Student: What is the target?

Tutor: It is an anti-anti-sigma factor from Leeuwenhoekiella, possibly just one domain of it.

Student: Here is the target sequence: MVTLTKRKYVLKINGKLTSKNVSETQKKIEYALTRYNNISINISGIEKMDISGVFMLYLIKKTAVEKQKRVSLTGLNNKAFKNALKTTGVSNLFITRFCTKYTSIEK

And the starting binder, a 65-residue minibinder: SDEDDLKKAADYMARFIKRFKKRRKIKKEKDVKEVLKENFPLSPEALKKFVKVVTEILKKEGEIE

Folding the sequences together gives this model.
Amino acid sequence: MVTLTKRKYVLKINGKLTSKNVSETQKKIEYALTRYNNISINISGIEKMDISGVFMLYLIKKTAVEKQKRVSLTGLNNKAFKNALKTTGVSNLFITRFCTKYTSIEK
Amino acid sequence: SDEDDLKKAADYMARFIKRFKKRRKIKKEKDVKEVLKENFPLSPEALKKFVKVVTEILKKEGEIE
């Protein structure tokens, strides 16, 4: 019998995800990825986010794909997240690549 | 401020690059550009901006020439 084969680790991020704590948050997620093959990161409770937080989430997703693990993001309607994507000065190409998986309508 | 946030993002990128030095010789700006282009979803304009700032950080830390 295999234990934990469908187990999903949920990590919720509240408050700020900025340059001050992004490295610590990344370490927690990376540690969880050594223990679980399927992680959900809930960002619905974020109140403030900057470009370093956006980059960290992208790198976690990229790393998980490279290691054949699953990372999903929930709470994508969060205003701080949306504002970070708009106000960071990174190109629309960055926004399109990062959000294409979660943007359903194109026509 | 937005400039402070961009500087801290560049600090994050510099720390990421230092992890690569174990496997790859990173000696100059061209090497920094290649690593950032491969690992971060940056437009050409953003890439130029971050390569410049990250290279300066690494030079000041003695990590590259």
């Amino acid at each position: 019998m295999v234990t934990l084969t469908k187990r999903k680790y949920v990590l919720k991020i509240n408050g700020k995800l900025t340059s001050k704590n992004v490295s610590e948050t990344q370490k927690k997620i990376e540690y969880a990825l050594t223990r679980y093959n399927n992680i959900s990161i809930n960002i619905s409770g974020i109140e403030k986010m900057d470009i370093s937080g956006v980059f960290m989430l992208y790198l976690i997703k990229k790393t998980a794909v490279e290691k054949q693990k699953r990372v999903s993001l929930t709470g994508l309607n969060n205003k701080a997240f949306k504002n970070a994507l708009k106000t960071t000065g990174v190109s629309n190409l960055f926004i399109t690549r990062f959000c294409t998986k979660y943007t359903s309508i194109e026509k | 401020s937005d400039e402070d946030d961009l500087k801290k993002a560049a600090d994050y990128m510099a720390r990421f690059i230092k992890r690569f030095k174990k496997r790859r010789k990173i000696k100059k700006e061209k090497d920094v550009k290649e690593v950032l282009k491969e690992n971060f979803p940056l437009s050409p304009e953003a890439l130029k901006k971050f390569v410049k700032v990250v290279t300066e950080i690494l030079k000041k830390e003695g990590e590259i020439e």

Where is the site?

Tutor: It is mostly helical, with nonpolar target residues such as I51, F55 and L59 alongside polar ones such as Q26, D50 and K62. All structures and binding changes here are a model's predictions, not observations.

Student: The first mutant changes the binder's M to W at position 13, E to M at 38, F to Y at 40 and F to M at 50. M13, F40 and F50 rest on target F55, with F40 also on L59 and F50 on I51. E38 grazes target K62.

Tutor: Computed binding goes down, and no reliable pose emerges. Changing so much around target F55 may spoil the fit.

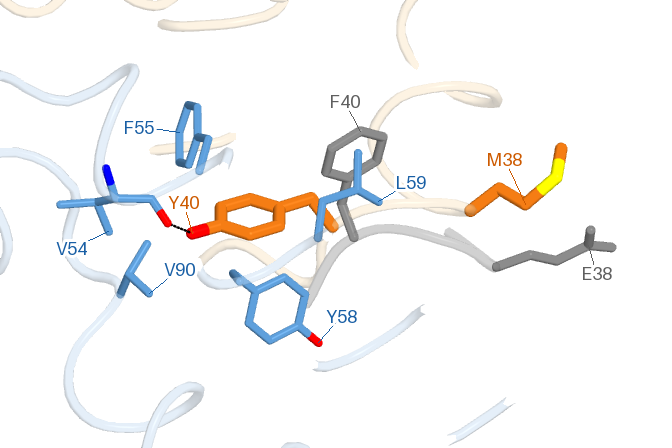
Binder F to Y at 40 and E to M at 38 near target F55, Y58 and L59, with old side chains gray, new ones orange and target residues blue. In every panel, a dashed line is a polar contact in that particular model; the text follows the consensus of the predictions, so the two can differ.

Student: What about D to Q at position 5, K to G at 8, A to L at 46 and E to K at 56? In helix 1, D5 lies near target D50 and K8 against target S19. The others, in helix 3, make no steady contact.

Tutor: Computed binding goes up sharply, making this the parent sequence. Q5 packs against target D50 and I51 and hydrogen-bonds to I51's backbone. G8 and L46 only brush the target, and K56 stays clear. Binder R15 gains a hydrogen bond to target S23. Relieving repulsion between the aspartates plausibly helps, though no substitution is isolated.

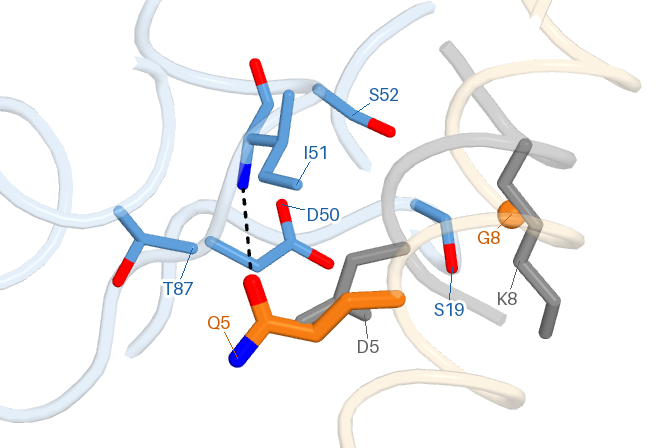
Binder D to Q at 5 and K to G at 8 near target S19, D50 and I51.

Student: Next come M to T at position 13, F to Y at 40, L to I at 46 and F to E at 50. L46 skims target T88; the rest touch target F55, and F40 also L59.

Tutor: Computed binding goes down steeply, with no dependable pose. More polar groups probably suit this oily patch poorly.

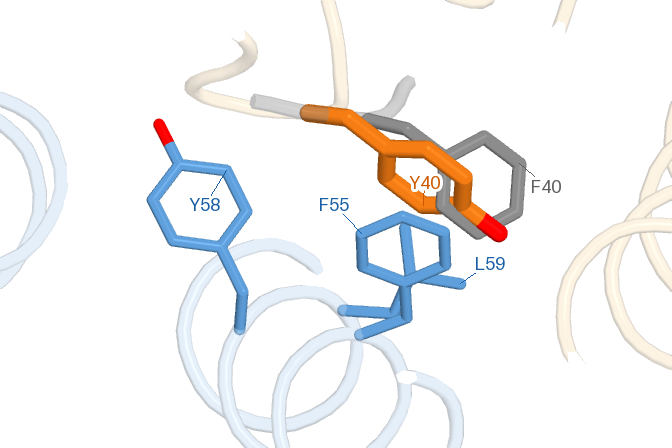
Binder F to Y at 40 beside target F55, Y58 and L59.

Student: And A to W at position 9, Y to T at 12, R to S at 19 and P to V at 41? On the target, A9 meets I51 and F55, Y12 hydrogen-bonds to Q26 and covers V22, M56 and L59, R19 grazes Q26 and E30, and P41 meets F55, Y58 and L93.

Tutor: Again computed binding goes far down, and the placement is uncertain. Tryptophan may not fit alanine's space, and threonine likely lacks tyrosine's reach.

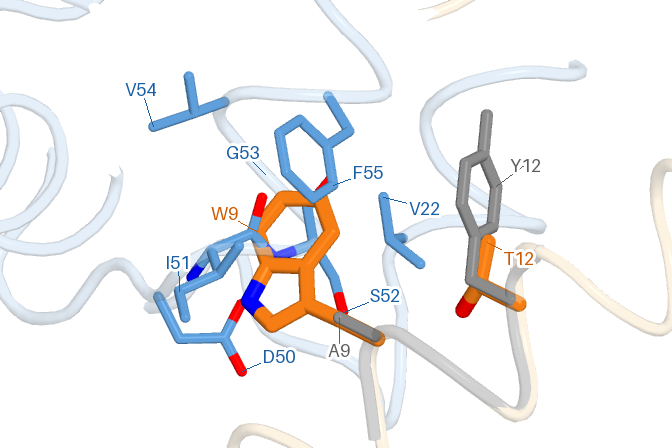
Binder Y to T at 12 and A to W at 9, laid onto the parent's pose near target V22, I51 and F55.

Student: What does F to L at position 50 do alone? F50 leans on target F55 from helix 3.

Tutor: Computed binding goes up, and this becomes the parent sequence. L50 has no steady target contact, and binder Y12 loses target L59, so the contacts don't explain the gain.

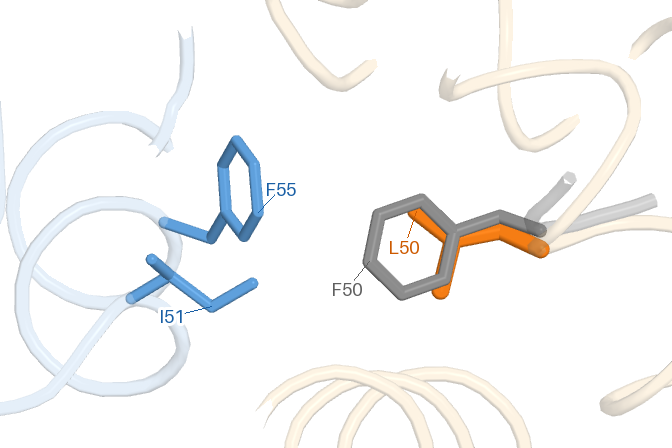
Binder F to L at 50 near target I51 and F55.

Student: Consider E to R at position 38, N to R at 39, P to S at 41 and L to I at 46. E38 grazes target K62 and N39 hydrogen-bonds to it. P41 touches target F55, Y58 and V90, and L46 touches F55.

Tutor: Computed binding goes down a long way. R38's backbone hydrogen-bonds to target K62, while R39 forms a salt bridge with target E66 but sits near K62's like charge. S41 hydrogen-bonds to target Y58, and I46 meets target G89. Repulsion and lost nonpolar packing may outweigh the new bonds.

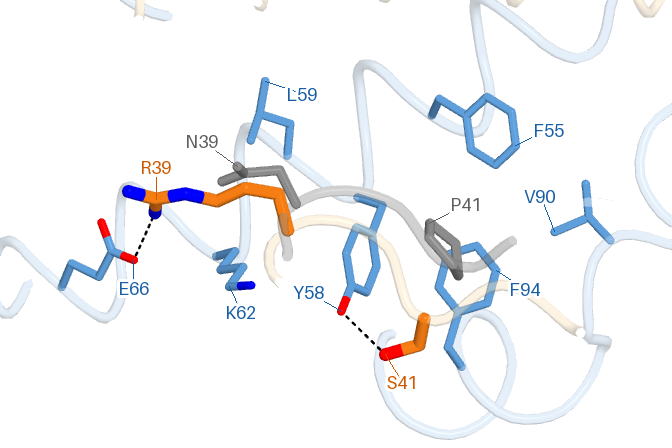
Binder P to S at 41 and N to R at 39 near target Y58, K62 and E66.

Student: How about L to R at position 42, a loop residue resting on target F55?

Tutor: That alone sends computed binding far down. R42 finds no steady contact, suggesting this spot needs nonpolar packing that the charged side chain doesn't supply.

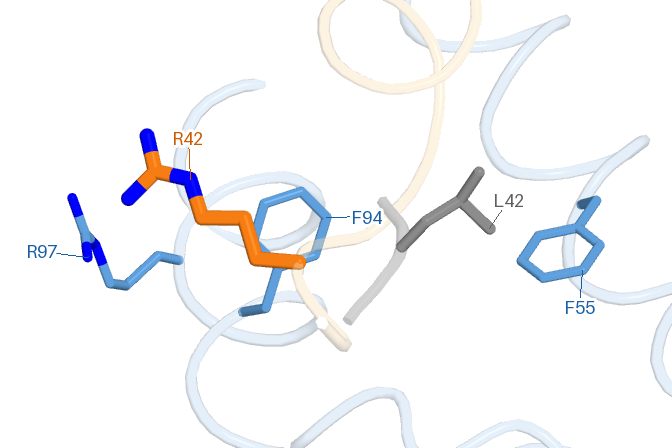
Binder L to R at 42 near target F55, F94 and R97.

Student: In that loop, what of P to V at position 41 and S to N at 43? P41 contacts target F55, Y58 and V90, which S43 just reaches.

Tutor: Computed binding holds about level, so the parent sequence stays. V41 lies against target Y58, V90, L93 and F94, and N43 against V90. Valine seems an adequate nonpolar replacement.

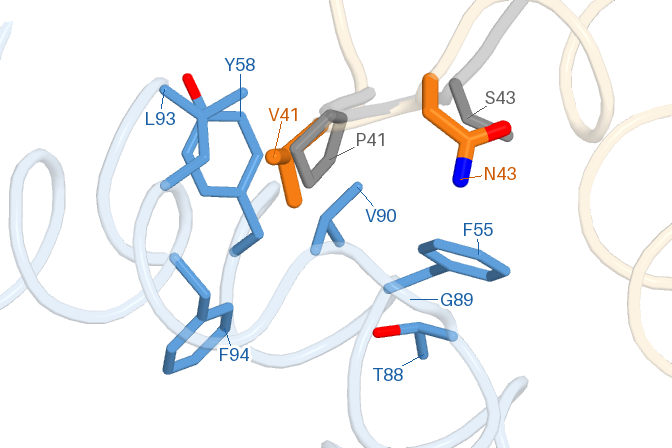
Binder P to V at 41 and S to N at 43 near target Y58, V90 and L93.

Student: Take Q to N at position 5, M to Y at 13, F to V at 16 and N to M at 39. On the target, Q5 engages D50 and I51, M13 F55, F16 L59, and N39 K62.

Tutor: Computed binding goes down heavily. Y13 and V16 keep their partners, but N5 and M39 make only glancing contact without the old hydrogen bonds, and binder A9 loses target F55. Asparagine may be too short at 5.

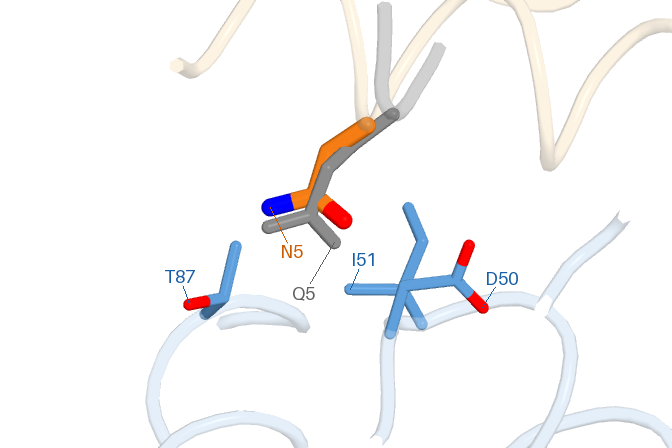
Binder Q to N at 5 near target D50, I51 and T87.

Student: And L to M at position 42, where leucine meets target F55?

Tutor: Computed binding is essentially unchanged, and the parent sequence stands. M42 still covers target F55, consistent with a need for nonpolar character there.

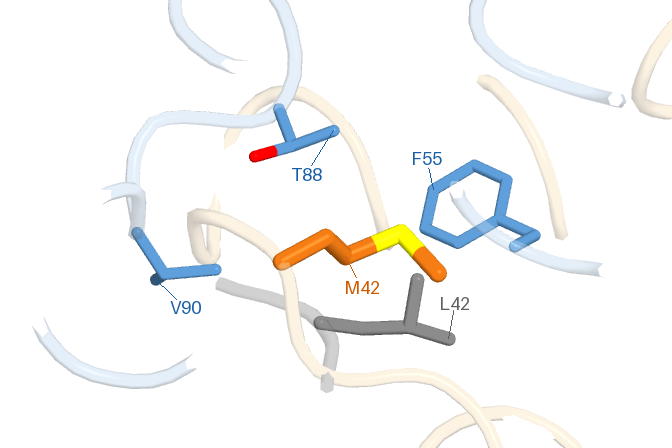
Binder L to M at 42 near target F55, T88 and V90.

Student: What about A to M at position 9 with F to K at 40? Both touch target F55; A9 also touches I51, and F40 L59.

Tutor: Computed binding goes far down, leaving no trustworthy pose. Crowding at 9 or a buried charge at 40 could be responsible.

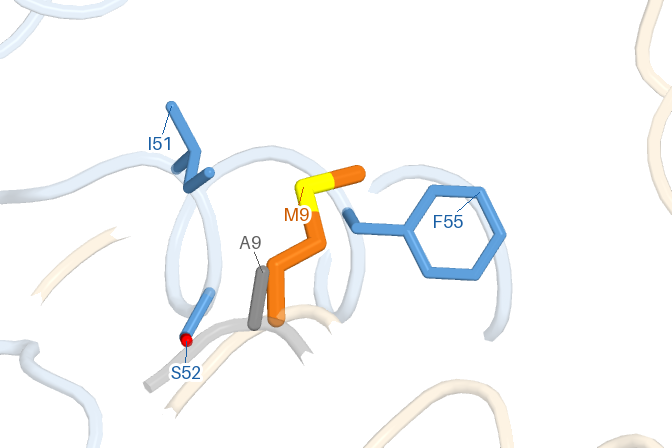
Binder A to M at 9 near target I51, S52 and F55.

Student: Now take Y to E at position 12, R to K at 15, F to Y at 16 and L to R at 42. Y12 spans target V22, Q26 and M56, R15 hydrogen-bonds to target S23, and F16 and L42 touch target L59 and F55 respectively.

Tutor: There is a large drop in computed binding, and no convincing pose. Arginine at 42 is costly by itself, so the others cannot be judged.

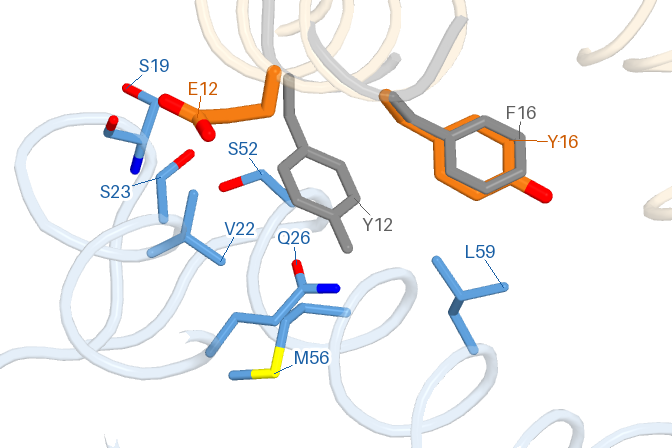
Binder Y to E at 12 and F to Y at 16, laid onto the parent's pose near target V22, Q26 and L59.

Student: What of N to W at position 39 and L to W at 46? N39, in helix 2, hydrogen-bonds to target K62, and L46 contacts target F55.

Tutor: Computed binding goes up, giving a new parent sequence. W39 lies across target L59, K62, T63 and E66. W46 packs against target I51 and T88 and hydrogen-bonds to T87's backbone. The broad rings probably bury more surface.

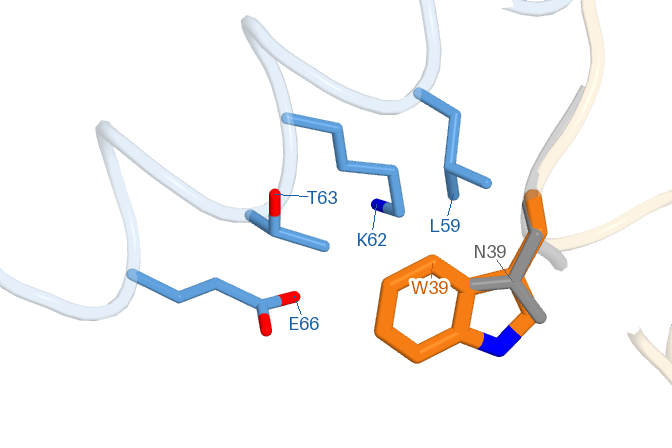
Binder N to W at 39 near target L59, K62, T63 and E66.

Student: And K to S at position 28, a loop residue with no steady target contact?

Tutor: Computed binding barely moves, and the parent sequence remains. S28 makes no steady contact either, which likely explains it.

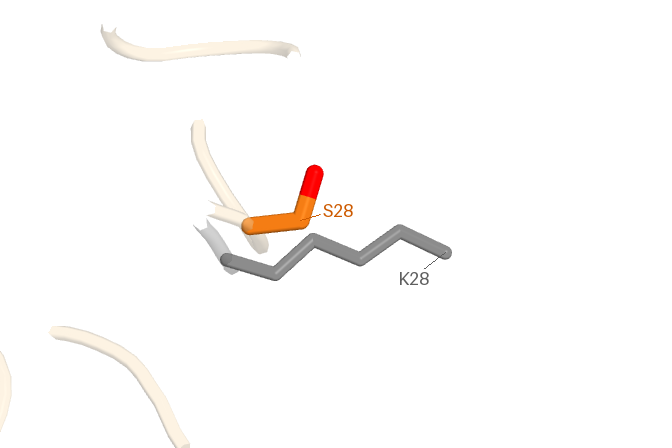
Binder K to S at 28, with no target residue close enough to draw.

Student: What happens with W to N at position 39, giving up the ring on target L59, K62, T63 and E66?

Tutor: Computed binding stays about the same, so the parent sequence keeps W39. N39 regains its hydrogen bond to target K62. This suggests W46 supplies most of the tryptophan pair's gain.

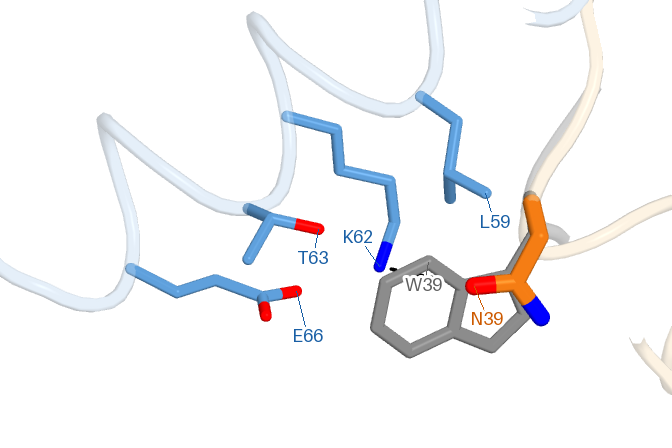
Binder W to N at 39 near target L59, K62, T63 and E66.

Student: How about F to L at position 40 and W to L at 46? F40 covers target F55 and L59, and W46 engages target I51, T87 and T88.

Tutor: Computed binding goes down markedly. L40 keeps both partners, but L46 retains only target T88, and binder Q5 stops packing on target I51. Losing either ring may contribute.

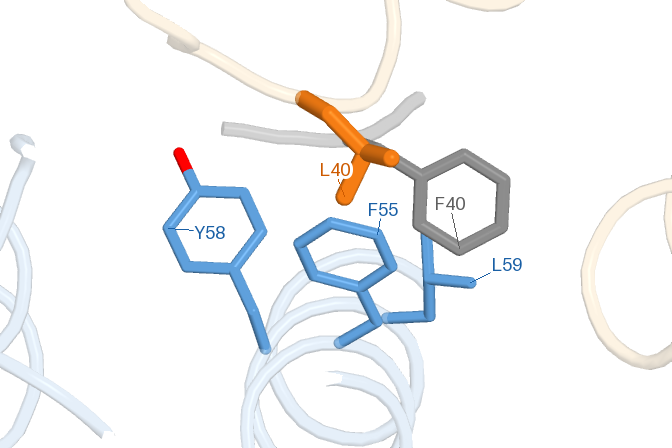
Binder F to L at 40 beside target F55, Y58 and L59.

Student: And Q to L at position 5, F to A at 16, E to I at 38 and F to I at 40? On the target, Q5 engages D50 and I51, F16 L59, E38 faintly K62, and F40 F55 and L59.

Tutor: Down goes computed binding, by a wide margin and without a credible pose. Losing glutamine's hydrogen bond and the rings over target L59 could explain it.

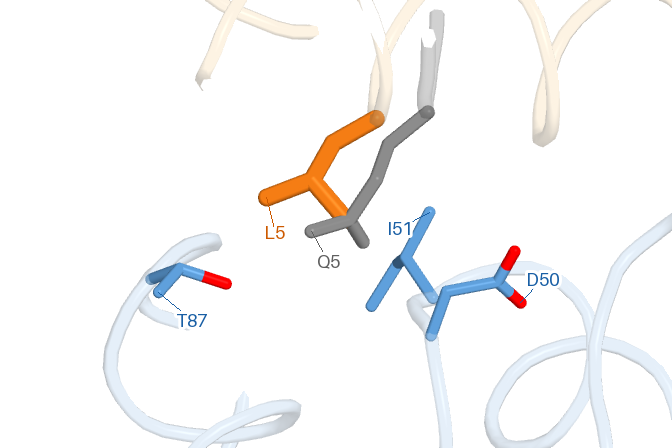
Binder Q to L at 5 near target D50, I51 and T87.

Student: Which design is best overall?

Tutor: The one carrying Q5, G8, W39, W46, L50 and K56. Its computed binding is far above the start's, with a confidently predicted interface.

Its sequence is: SDEDQLKGAADYMARFIKRFKKRRKIKKEKDVKEVLKEWFPLSPEWLKKLVKVVTKILKKEGEIE

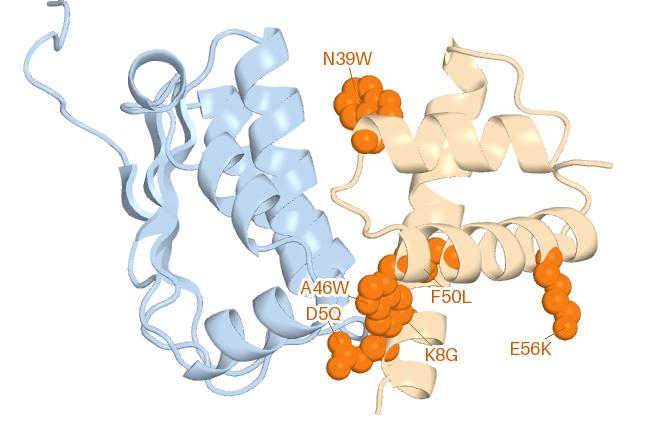
The whole final complex, target pale blue and binder pale orange, with side chains that differ from the start as orange spheres.

Student: So what does this target want?

Tutor: The predictions favor nonpolar cover for target I51, F55 and L59, here from the binder's small A9, M13, aromatic F16 and F40, proline or valine at 41, leucine or methionine at 42, and tryptophan at 46. Around that, binder Q5 hydrogen-bonds to target I51's backbone, Y12 to target Q26 and R15 to target S23, while R19 pairs with target E30. Binder position 39 accepts tryptophan or asparagine, and 50 prefers leucine to phenylalanine.

They disfavor arginine at binder position 42. Less certainly, since these substitutions come in groups, they argue against bulk at 9, replacing Y12 or F40, an acid beside target D50, and charges against the nonpolar patch around target F55.